# Side-chain changes in an antibody Fv modelled against a diguanylate cyclase domain

The target, from a gammaproteobacterial diguanylate cyclase domain-containing protein, had the sequence: AHDSLTGLPNRVTFNELLDQSIKLARRDQSKCAVLFIDLDRFKIINDSLGHAAGDLLLVETSRRLRACLAESDVVARFGGDEFVVILN

The starting antibody Fv had the sequence: VH: QVQLVQSGAEVKKPGSSVKVSCKASGGSVKDGLSRTSWVRQAPGQGLEWMGGIFPYNGTANYAQKFQGRVTITADESTSTAYMELSSLRSEDTAVYYCARNIFSGVMAVWGQGTTVTVSS VL: DIQMTQSPSSVSTSVGDRVTITCRASQDINDFLAWYQQKPGKAPKLLIYDADTLQSGVPSRFSGSGSGTDFTLTISTLQPEDFATYYCQQDDSKPWTFGGGTKVDIK

Predicted structure:
Amino acid sequence: AHDSLTGLPNRVTFNELLDQSIKLARRDQSKCAVLFIDLDRFKIINDSLGHAAGDLLLVETSRRLRACLAESDVVARFGGDEFVVILN
Amino acid sequence: QVQLVQSGAEVKKPGSSVKVSCKASGGSVKDGLSRTSWVRQAPGQGLEWMGGIFPYNGTANYAQKFQGRVTITADESTSTAYMELSSLRSEDTAVYYCARNIFSGVMAVWGQGTTVTVSS
Amino acid sequence: DIQMTQSPSSVSTSVGDRVTITCRASQDINDFLAWYQQKPGKAPKLLIYDADTLQSGVPSRFSGSGSGTDFTLTISTLQPEDFATYYCQQDDSKPWTFGGGTKVDIK
Repeated sequence: AHDSLTGLPNRVTFNELLDQSIKLARRDQSKCAVLFIDLDRFKIINDSLGHAAGDLLLVETSRRLRACLAESDVVARFGGDEFVVILN
Repeated sequence: QVQLVQSGAEVKKPGSSVKVSCKASGGSVKDGLSRTSWVRQAPGQGLEWMGGIFPYNGTANYAQKFQGRVTITADESTSTAYMELSSLRSEDTAVYYCARNIFSGVMAVWGQGTTVTVSS
Repeated sequence: DIQMTQSPSSVSTSVGDRVTITCRASQDINDFLAWYQQKPGKAPKLLIYDADTLQSGVPSRFSGSGSGTDFTLTISTLQPEDFATYYCQQDDSKPWTFGGGTKVDIK
């Protein structure tokens, strides 16, 4: 249920959490927001500094995103160079 | 269950442009957050991702090969995405597909395809 | 760009056979690998994503494995409706790229 590199929920788990957030927002007549985050120039990092450097960037990005969010918020890896966030 | 229906086949001359539409129906709120991708397939050839767009805010990404010739747009009010390819050449003859992604680049639902033939 | 190399390019086989198709990425793509089936005149159909996760509605005779650079699609007991062309695709890094395809034909 978690991405092995970053420790974030995997993208299947994200879909389940999004369904839950939509249900709660509908029940409470409130809103949630979904942000899609694309790492600019990630390919360049991999090509010039190697895949290991790209992996370190992904790990650090995930750490910083989690640090910026409330416990009720969700961050997940959506693809190799993309993250997605649910703000509740 | 979202369904994607594309515009009909086109025959074009070299140097002209083509605009293919992709209308979505039957999708959920969650489906509305999903990227729509454009993929082409030349006769007897494999698949090639051209780019994609998030319909809700119009943010588009393009494969570098098509940067400058392709424009992908969306009209959220009609649930329709568009792909326009300019300066057509004979090697642009292909079937053009739209697809709705479920993740970054995983294409779960596909339109029926639009055949574009470029000939003089 | 990440190059995706499929093998074999074609295979002639019989109903009931086990079919194995491989896909190699030019760099580590973790498990961000999907498999599609395409029949003549039709759009591709998603079979598997994240290397080994079966899409809803896809028969269990299809399975995927692998991570990193080497991936495999297996059809355990080929059925008549499985004669098609199969494509792998990575979604690790844009542009998202497909393998060249493997045509599975009747022997």

Residues were numbered sequentially along each chain, and those without a chain label belong to the target. All structures and effects on binding described here were computed, and none was measured in a laboratory.

The site combined charged and hydrophobic surfaces. In the starting model, the light chain placed aspartates against target R11 and a lysine among D38, D81 and E82, while the heavy chain covered V12, V34, F36 and F78. Each mutant was built from, and compared with, the best design so far, called the current lead.

## The heavy-chain loops and light-chain position 92

The first mutant combined heavy-chain V106A with light-chain D92H. The valine had only grazed target R11, and the aspartate had formed a main-chain hydrogen bond with D81. Predicted affinity decreased, and the starting design remained the current lead. No reliable binding pose emerged, so the contacts could not explain the loss or assign it to either change.

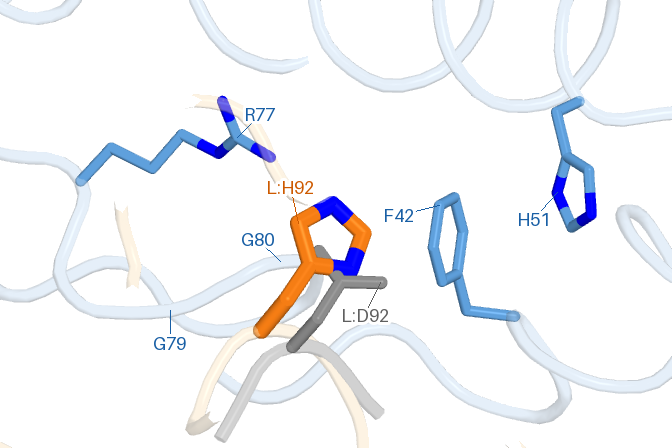
Light-chain D92H is shown near target H51, R77 and G80, with the old side chain in gray, the new one in orange and target residues in blue. Here and below, any dashes link polar atoms that lie close in one sampled model; the description keeps to bonds found in a majority of the models.

Heavy-chain L33W enlarged a CDR-H1 residue that rested against target V34. Predicted affinity was essentially unchanged, and the leucine was kept. Tryptophan also lay against V34, suggesting that there was room for a larger hydrophobic group but little to gain from it.

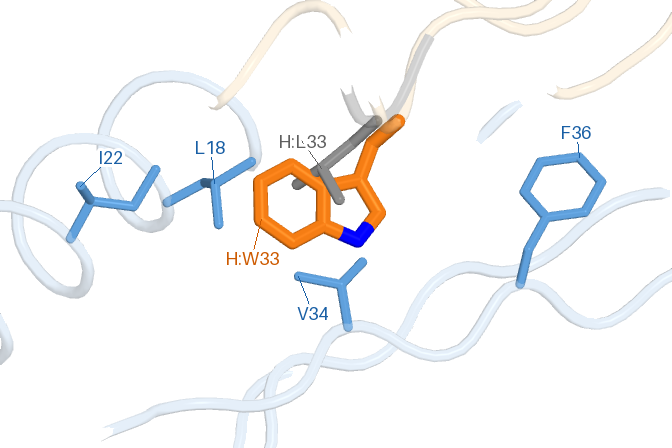
Heavy-chain L33W is shown with target L18, I22, V34 and F36.

Heavy-chain G32A/V106I altered a glycine with no consistent target contact and the valine at the edge of R11. This mutant was a better predicted binder and became the current lead. The alanine still made no lasting contact and the isoleucine still only brushed R11, so contacts did not account for the gain. One or both added methyl groups may have steadied the loops.

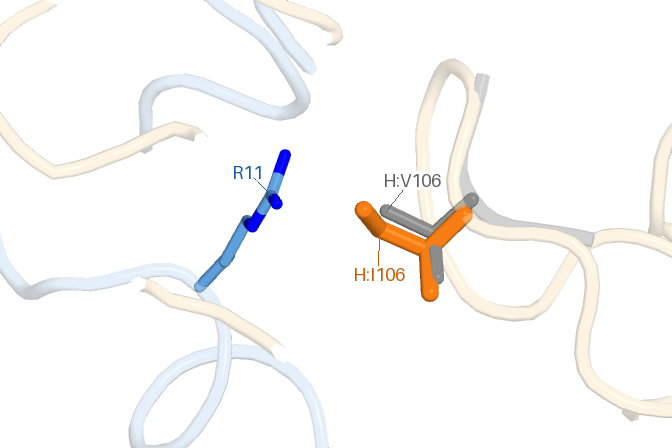
Heavy-chain V106I is shown beside target R11.

Heavy-chain F54I was paired with light-chain D92R. The phenylalanine had lain against target F36, while the aspartate, in the current lead, formed a salt bridge with R77 and main-chain hydrogen bonds with G80 and D81. The predicted effect was negative, and both changes were dropped. The complex could not be modelled with confidence, but losing an aromatic contact and placing a positive charge near R77 were both plausible causes.

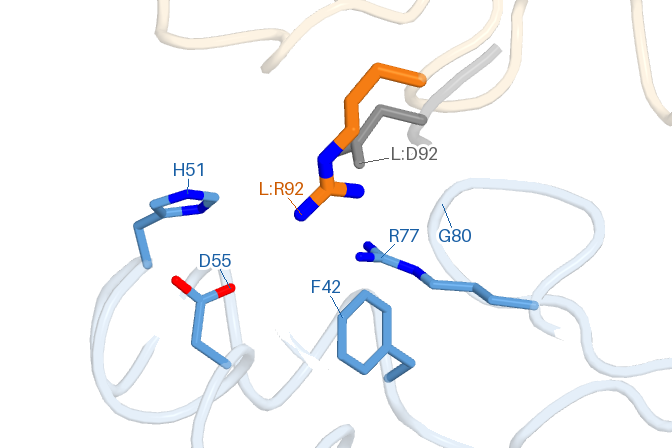
Light-chain D92R is shown with target F42, H51, D55, R77 and G80.

## CDR-L3 and the surface around H51

Light-chain S93R replaced a serine that had made only slight contact with target D81. Predicted affinity increased, and the mutant became the current lead. The arginine lay against F42 and H51, hydrogen-bonded to N46 and formed a salt bridge with D55. Light-chain D28 also gained a hydrogen bond from its main chain to H51, and light-chain K94 settled against E82. Arginine probably suited this position because it was long enough to pass the aromatic rings and deliver a positive charge to D55, outweighing any repulsion from nearby R77.

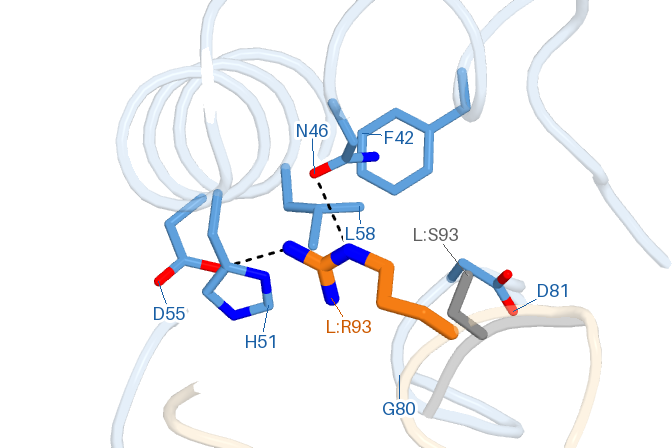
Light-chain S93R is shown with target F42, N46, H51, D55 and L58.

Light-chain Q27G/R93H changed that arginine together with a glutamine that had rested on target H51 and hydrogen-bonded to it. A large predicted loss followed, and neither change was retained. Glycine made no consistent contact, while histidine only skimmed F42, N46 and H51. Being shorter and mostly uncharged, histidine was probably a poor partner for D55, although the missing glutamine could also have contributed.

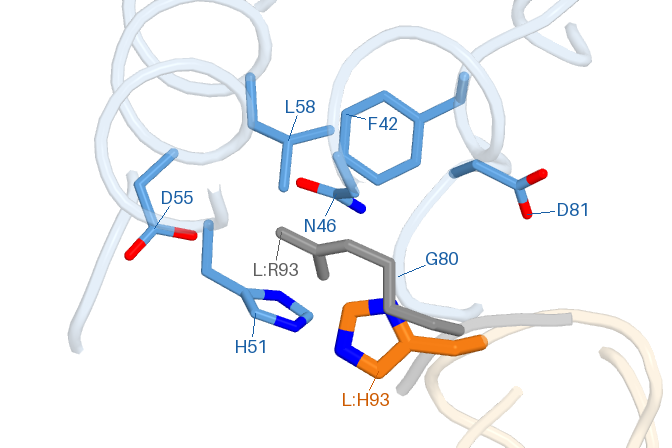
Light-chain R93H is shown with target F42, N46, H51 and D55.

## The residues surrounding R11

Heavy-chain F103L was combined with light-chain D28Y. The CDR-H3 phenylalanine had spanned target R11, V12 and F78, and the aspartate had bonded to H51 through its main chain. The mutant was a much poorer predicted binder and was set aside. Leucine kept only the R11 contact, tyrosine lightly touched S4 and H51, and heavy-chain S104 lost its main-chain bond to F78. A broad ring may have been needed to cover this patch, though the two changes were not separated.

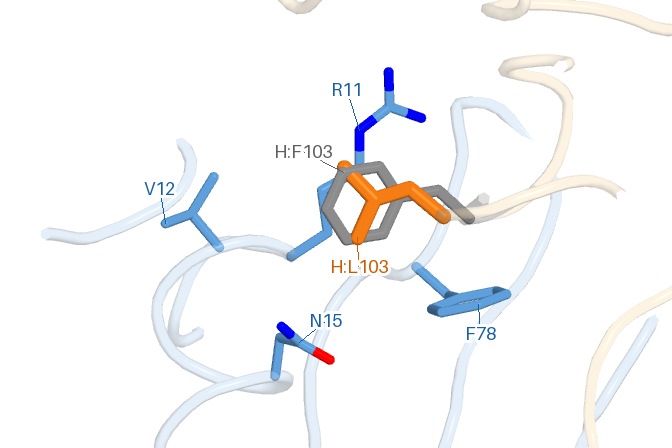
Heavy-chain F103L is shown with target R11, V12, N15 and F78.

In light-chain F32I/R93S, the changes fell on a ring that covered target R11, R77, G79 and G80 and on the arginine that reached D55. Predicted affinity fell sharply, leaving the current lead in place. No dependable pose was obtained. Restoring the serine presumably gave up the earlier gain, and a branched isoleucine may have fitted poorly over the flat, glycine-containing surface.

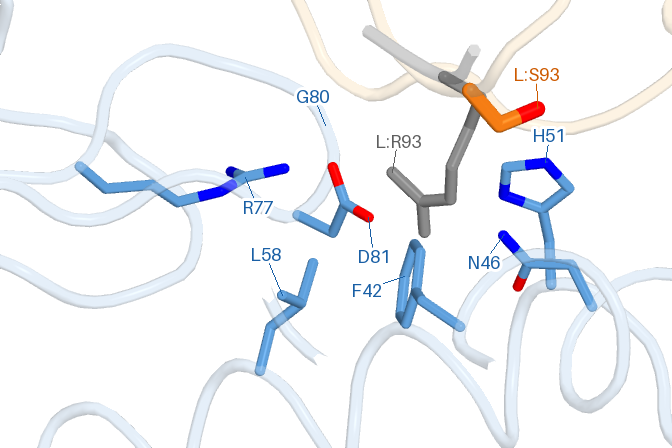
Light-chain R93S is shown with target F42, N46, H51 and R77.

Light-chain D50T/R93G replaced an aspartate paired with target R11 and, again, the arginine paired with D55. The predicted effect was strongly negative, and the mutant was discarded. Threonine touched R11 but could not form a salt bridge, and glycine made no stable contact. Removing charge pairs from separate parts of the site probably explained the result.

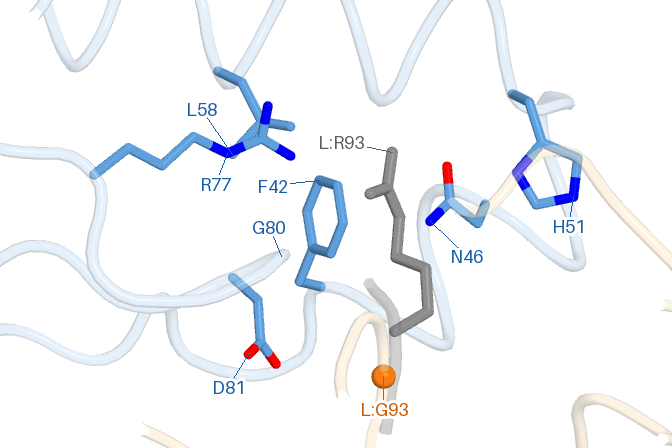
Light-chain R93G is shown with target F42, N46, H51 and R77.

Light-chain D91T altered another aspartate that formed a salt bridge with target R11, this one also bonded to the main chain of G80. On its own it produced a large predicted loss, so the aspartate stayed. Threonine had only marginal contact with R11, F78 and G79. The heavy chain gained some contacts, but heavy-chain F103 no longer rested on V12 and heavy-chain S104 lost its main-chain bond to F78. The charge pair therefore seemed to help position both chains.

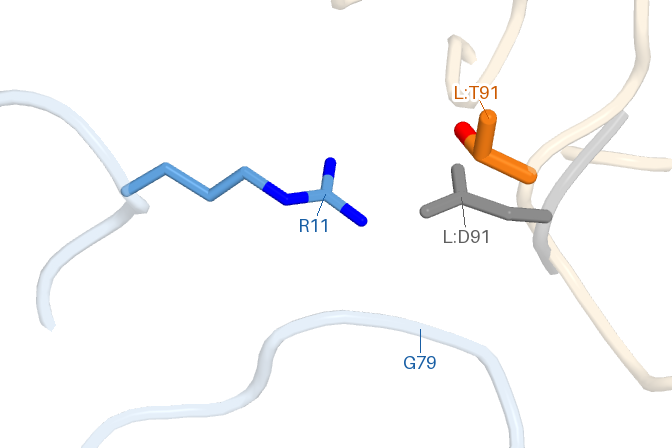
Light-chain D91T is shown with target R11 and G79.

## CDR-H1 and the light-chain loops

Heavy-chain K30S was joined to light-chain R93S. The lysine had lain along target L18 and formed a salt bridge with D19, and the arginine had engaged F42, N46, H51 and D55. Predicted affinity decreased greatly, and the current lead stood. Heavy-chain S30 scarcely reached L18, and light-chain S93 made no regular contact. Since serine at light-chain position 93 was already the poorer predicted option, the cost of losing the lysine remained uncertain.

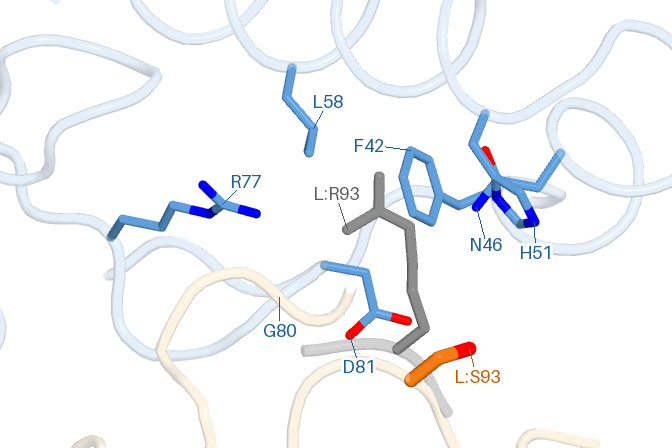
Light-chain R93S is shown with target F42, N46, H51 and L58.

Light-chain F32V/D92N changed the ring lying over target R11, R77, G79 and G80 and the aspartate paired with R77. This was a far poorer predicted binder and was not carried forward. Valine retained only a glancing contact with R11. Asparagine hydrogen-bonded to R77 and kept a main-chain bond to G80, but lacked the charge for a salt bridge. Both changes plausibly loosened the hold around R77.

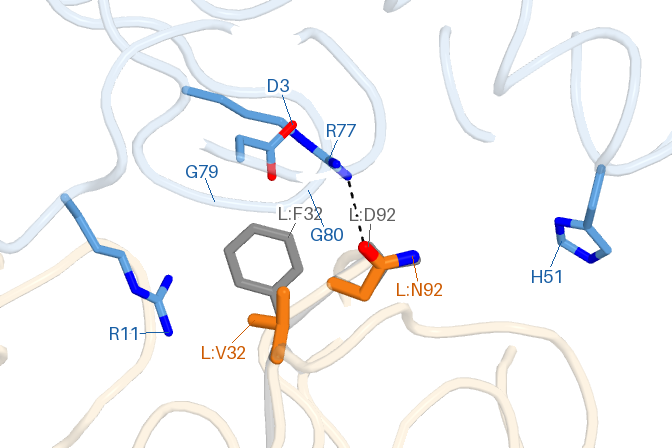
Light-chain D92N/F32V is shown with target R11, R77, G79 and G80.

Heavy-chain L33V shortened a leucine that now rested on target F36, and was combined with light-chain R93S, at the position that contacted D55. The predicted loss was large, and both changes were rejected. With no trustworthy pose, and the arginine's removal a likely cause, little could be concluded about the valine.

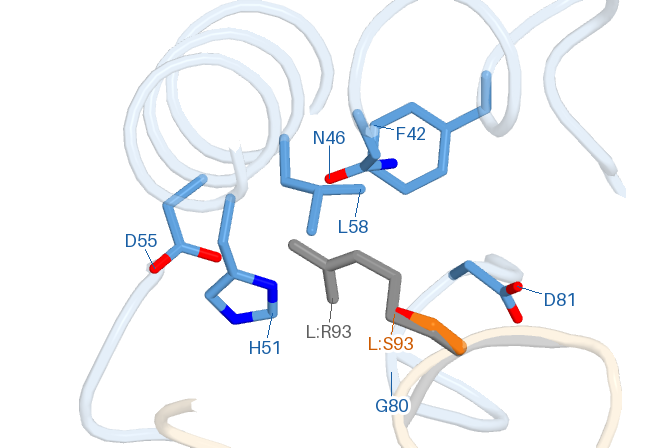
Light-chain R93S, laid onto the earlier design's pose, is shown with target F42, N46, H51 and D55.

## The strands bearing F36, F78 and E82

Heavy-chain N57F/S104A changed an asparagine with no persistent contact and a serine that lay against target F78, bonded to its main chain and hydrogen-bonded to E82. The predicted effect was positive, and this mutant became the current lead. The new phenylalanine met F36, while alanine preserved both F78 interactions without the E82 bond. Light-chain N30 also gained a hydrogen bond to R77. Better burial of F36 was a plausible reason, although neither change was tested alone.

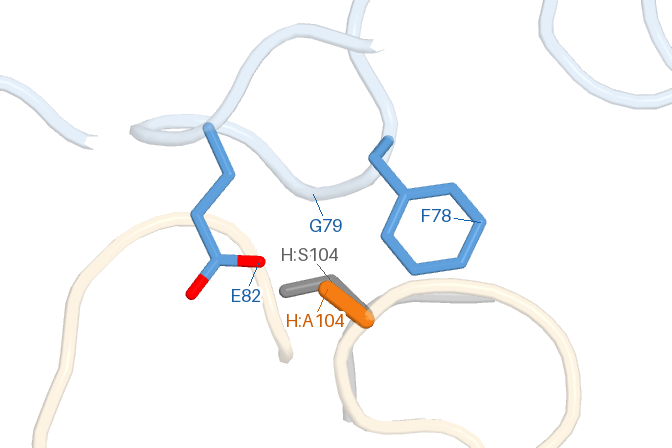
Heavy-chain S104A is shown with target F78, G79 and E82.

Heavy-chain F103Q was paired with light-chain K94Y. The phenylalanine had covered target R11, V12, N15 and F78, and the lysine had formed salt bridges with D38, D81 and E82. Predicted affinity dropped steeply, and the current lead was retained. The pose was too uncertain to interpret, but a polar amide on the hydrophobic patch and an uncharged ring in the acidic cluster could each have been costly.

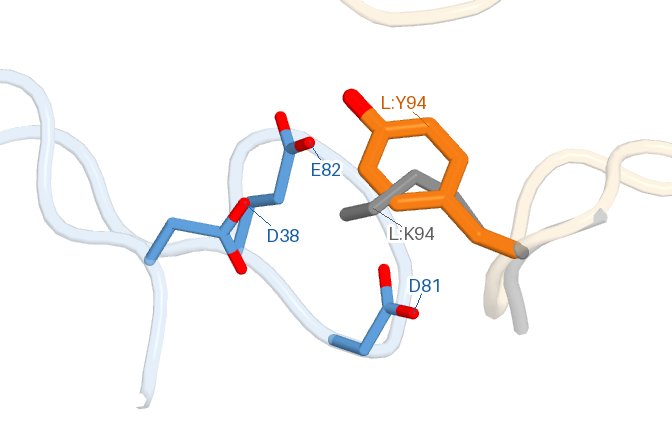
Light-chain K94Y, laid onto the earlier design's pose, is shown with target D38, D81 and E82.

## The whole interface

The best design carried heavy-chain G32A/N57F/S104A/V106I and light-chain S93R. It was a far better predicted binder than the start, although its interface was modelled with only moderate confidence.

Its sequence was: VH: QVQLVQSGAEVKKPGSSVKVSCKASGGSVKDALSRTSWVRQAPGQGLEWMGGIFPYFGTANYAQKFQGRVTITADESTSTAYMELSSLRSEDTAVYYCARNIFAGIMAVWGQGTTVTVSS VL: DIQMTQSPSSVSTSVGDRVTITCRASQDINDFLAWYQQKPGKAPKLLIYDADTLQSGVPSRFSGSGSGTDFTLTISTLQPEDFATYYCQQDDRKPWTFGGGTKVDIK

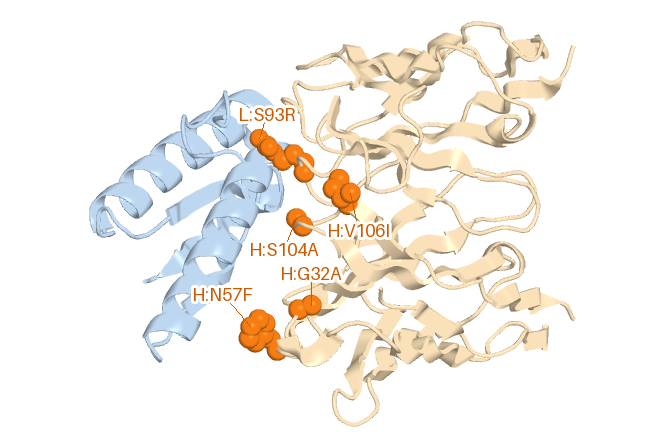
The final complex is shown with the target in pale blue, the binder in pale orange and side chains that differ from the start as orange spheres.

The predictions favored complementary charges on the light chain. The clearest evidence, from single changes, supported light-chain D91 against target R11 and light-chain R93 reaching past F42 and H51 to D55. Paired changes gave less direct support to light-chain D50 against R11, light-chain D92 against R77 and light-chain K94 among D38, D81 and E82.

They also favored aromatic cover, again on the evidence of paired changes: light-chain F32 over target R77, G79 and G80, heavy-chain F103 over R11, V12 and F78, and heavy-chain F54 and F57 on F36. Alanine sufficed at heavy-chain position 104, where the main chain bonded to F78, and extra bulk at heavy-chain position 33 brought no predicted benefit. The changes to avoid, according to the models, were neutralizing or reversing the paired charges, shortening light-chain R93, and exchanging the contacting rings for smaller aliphatic or polar side chains.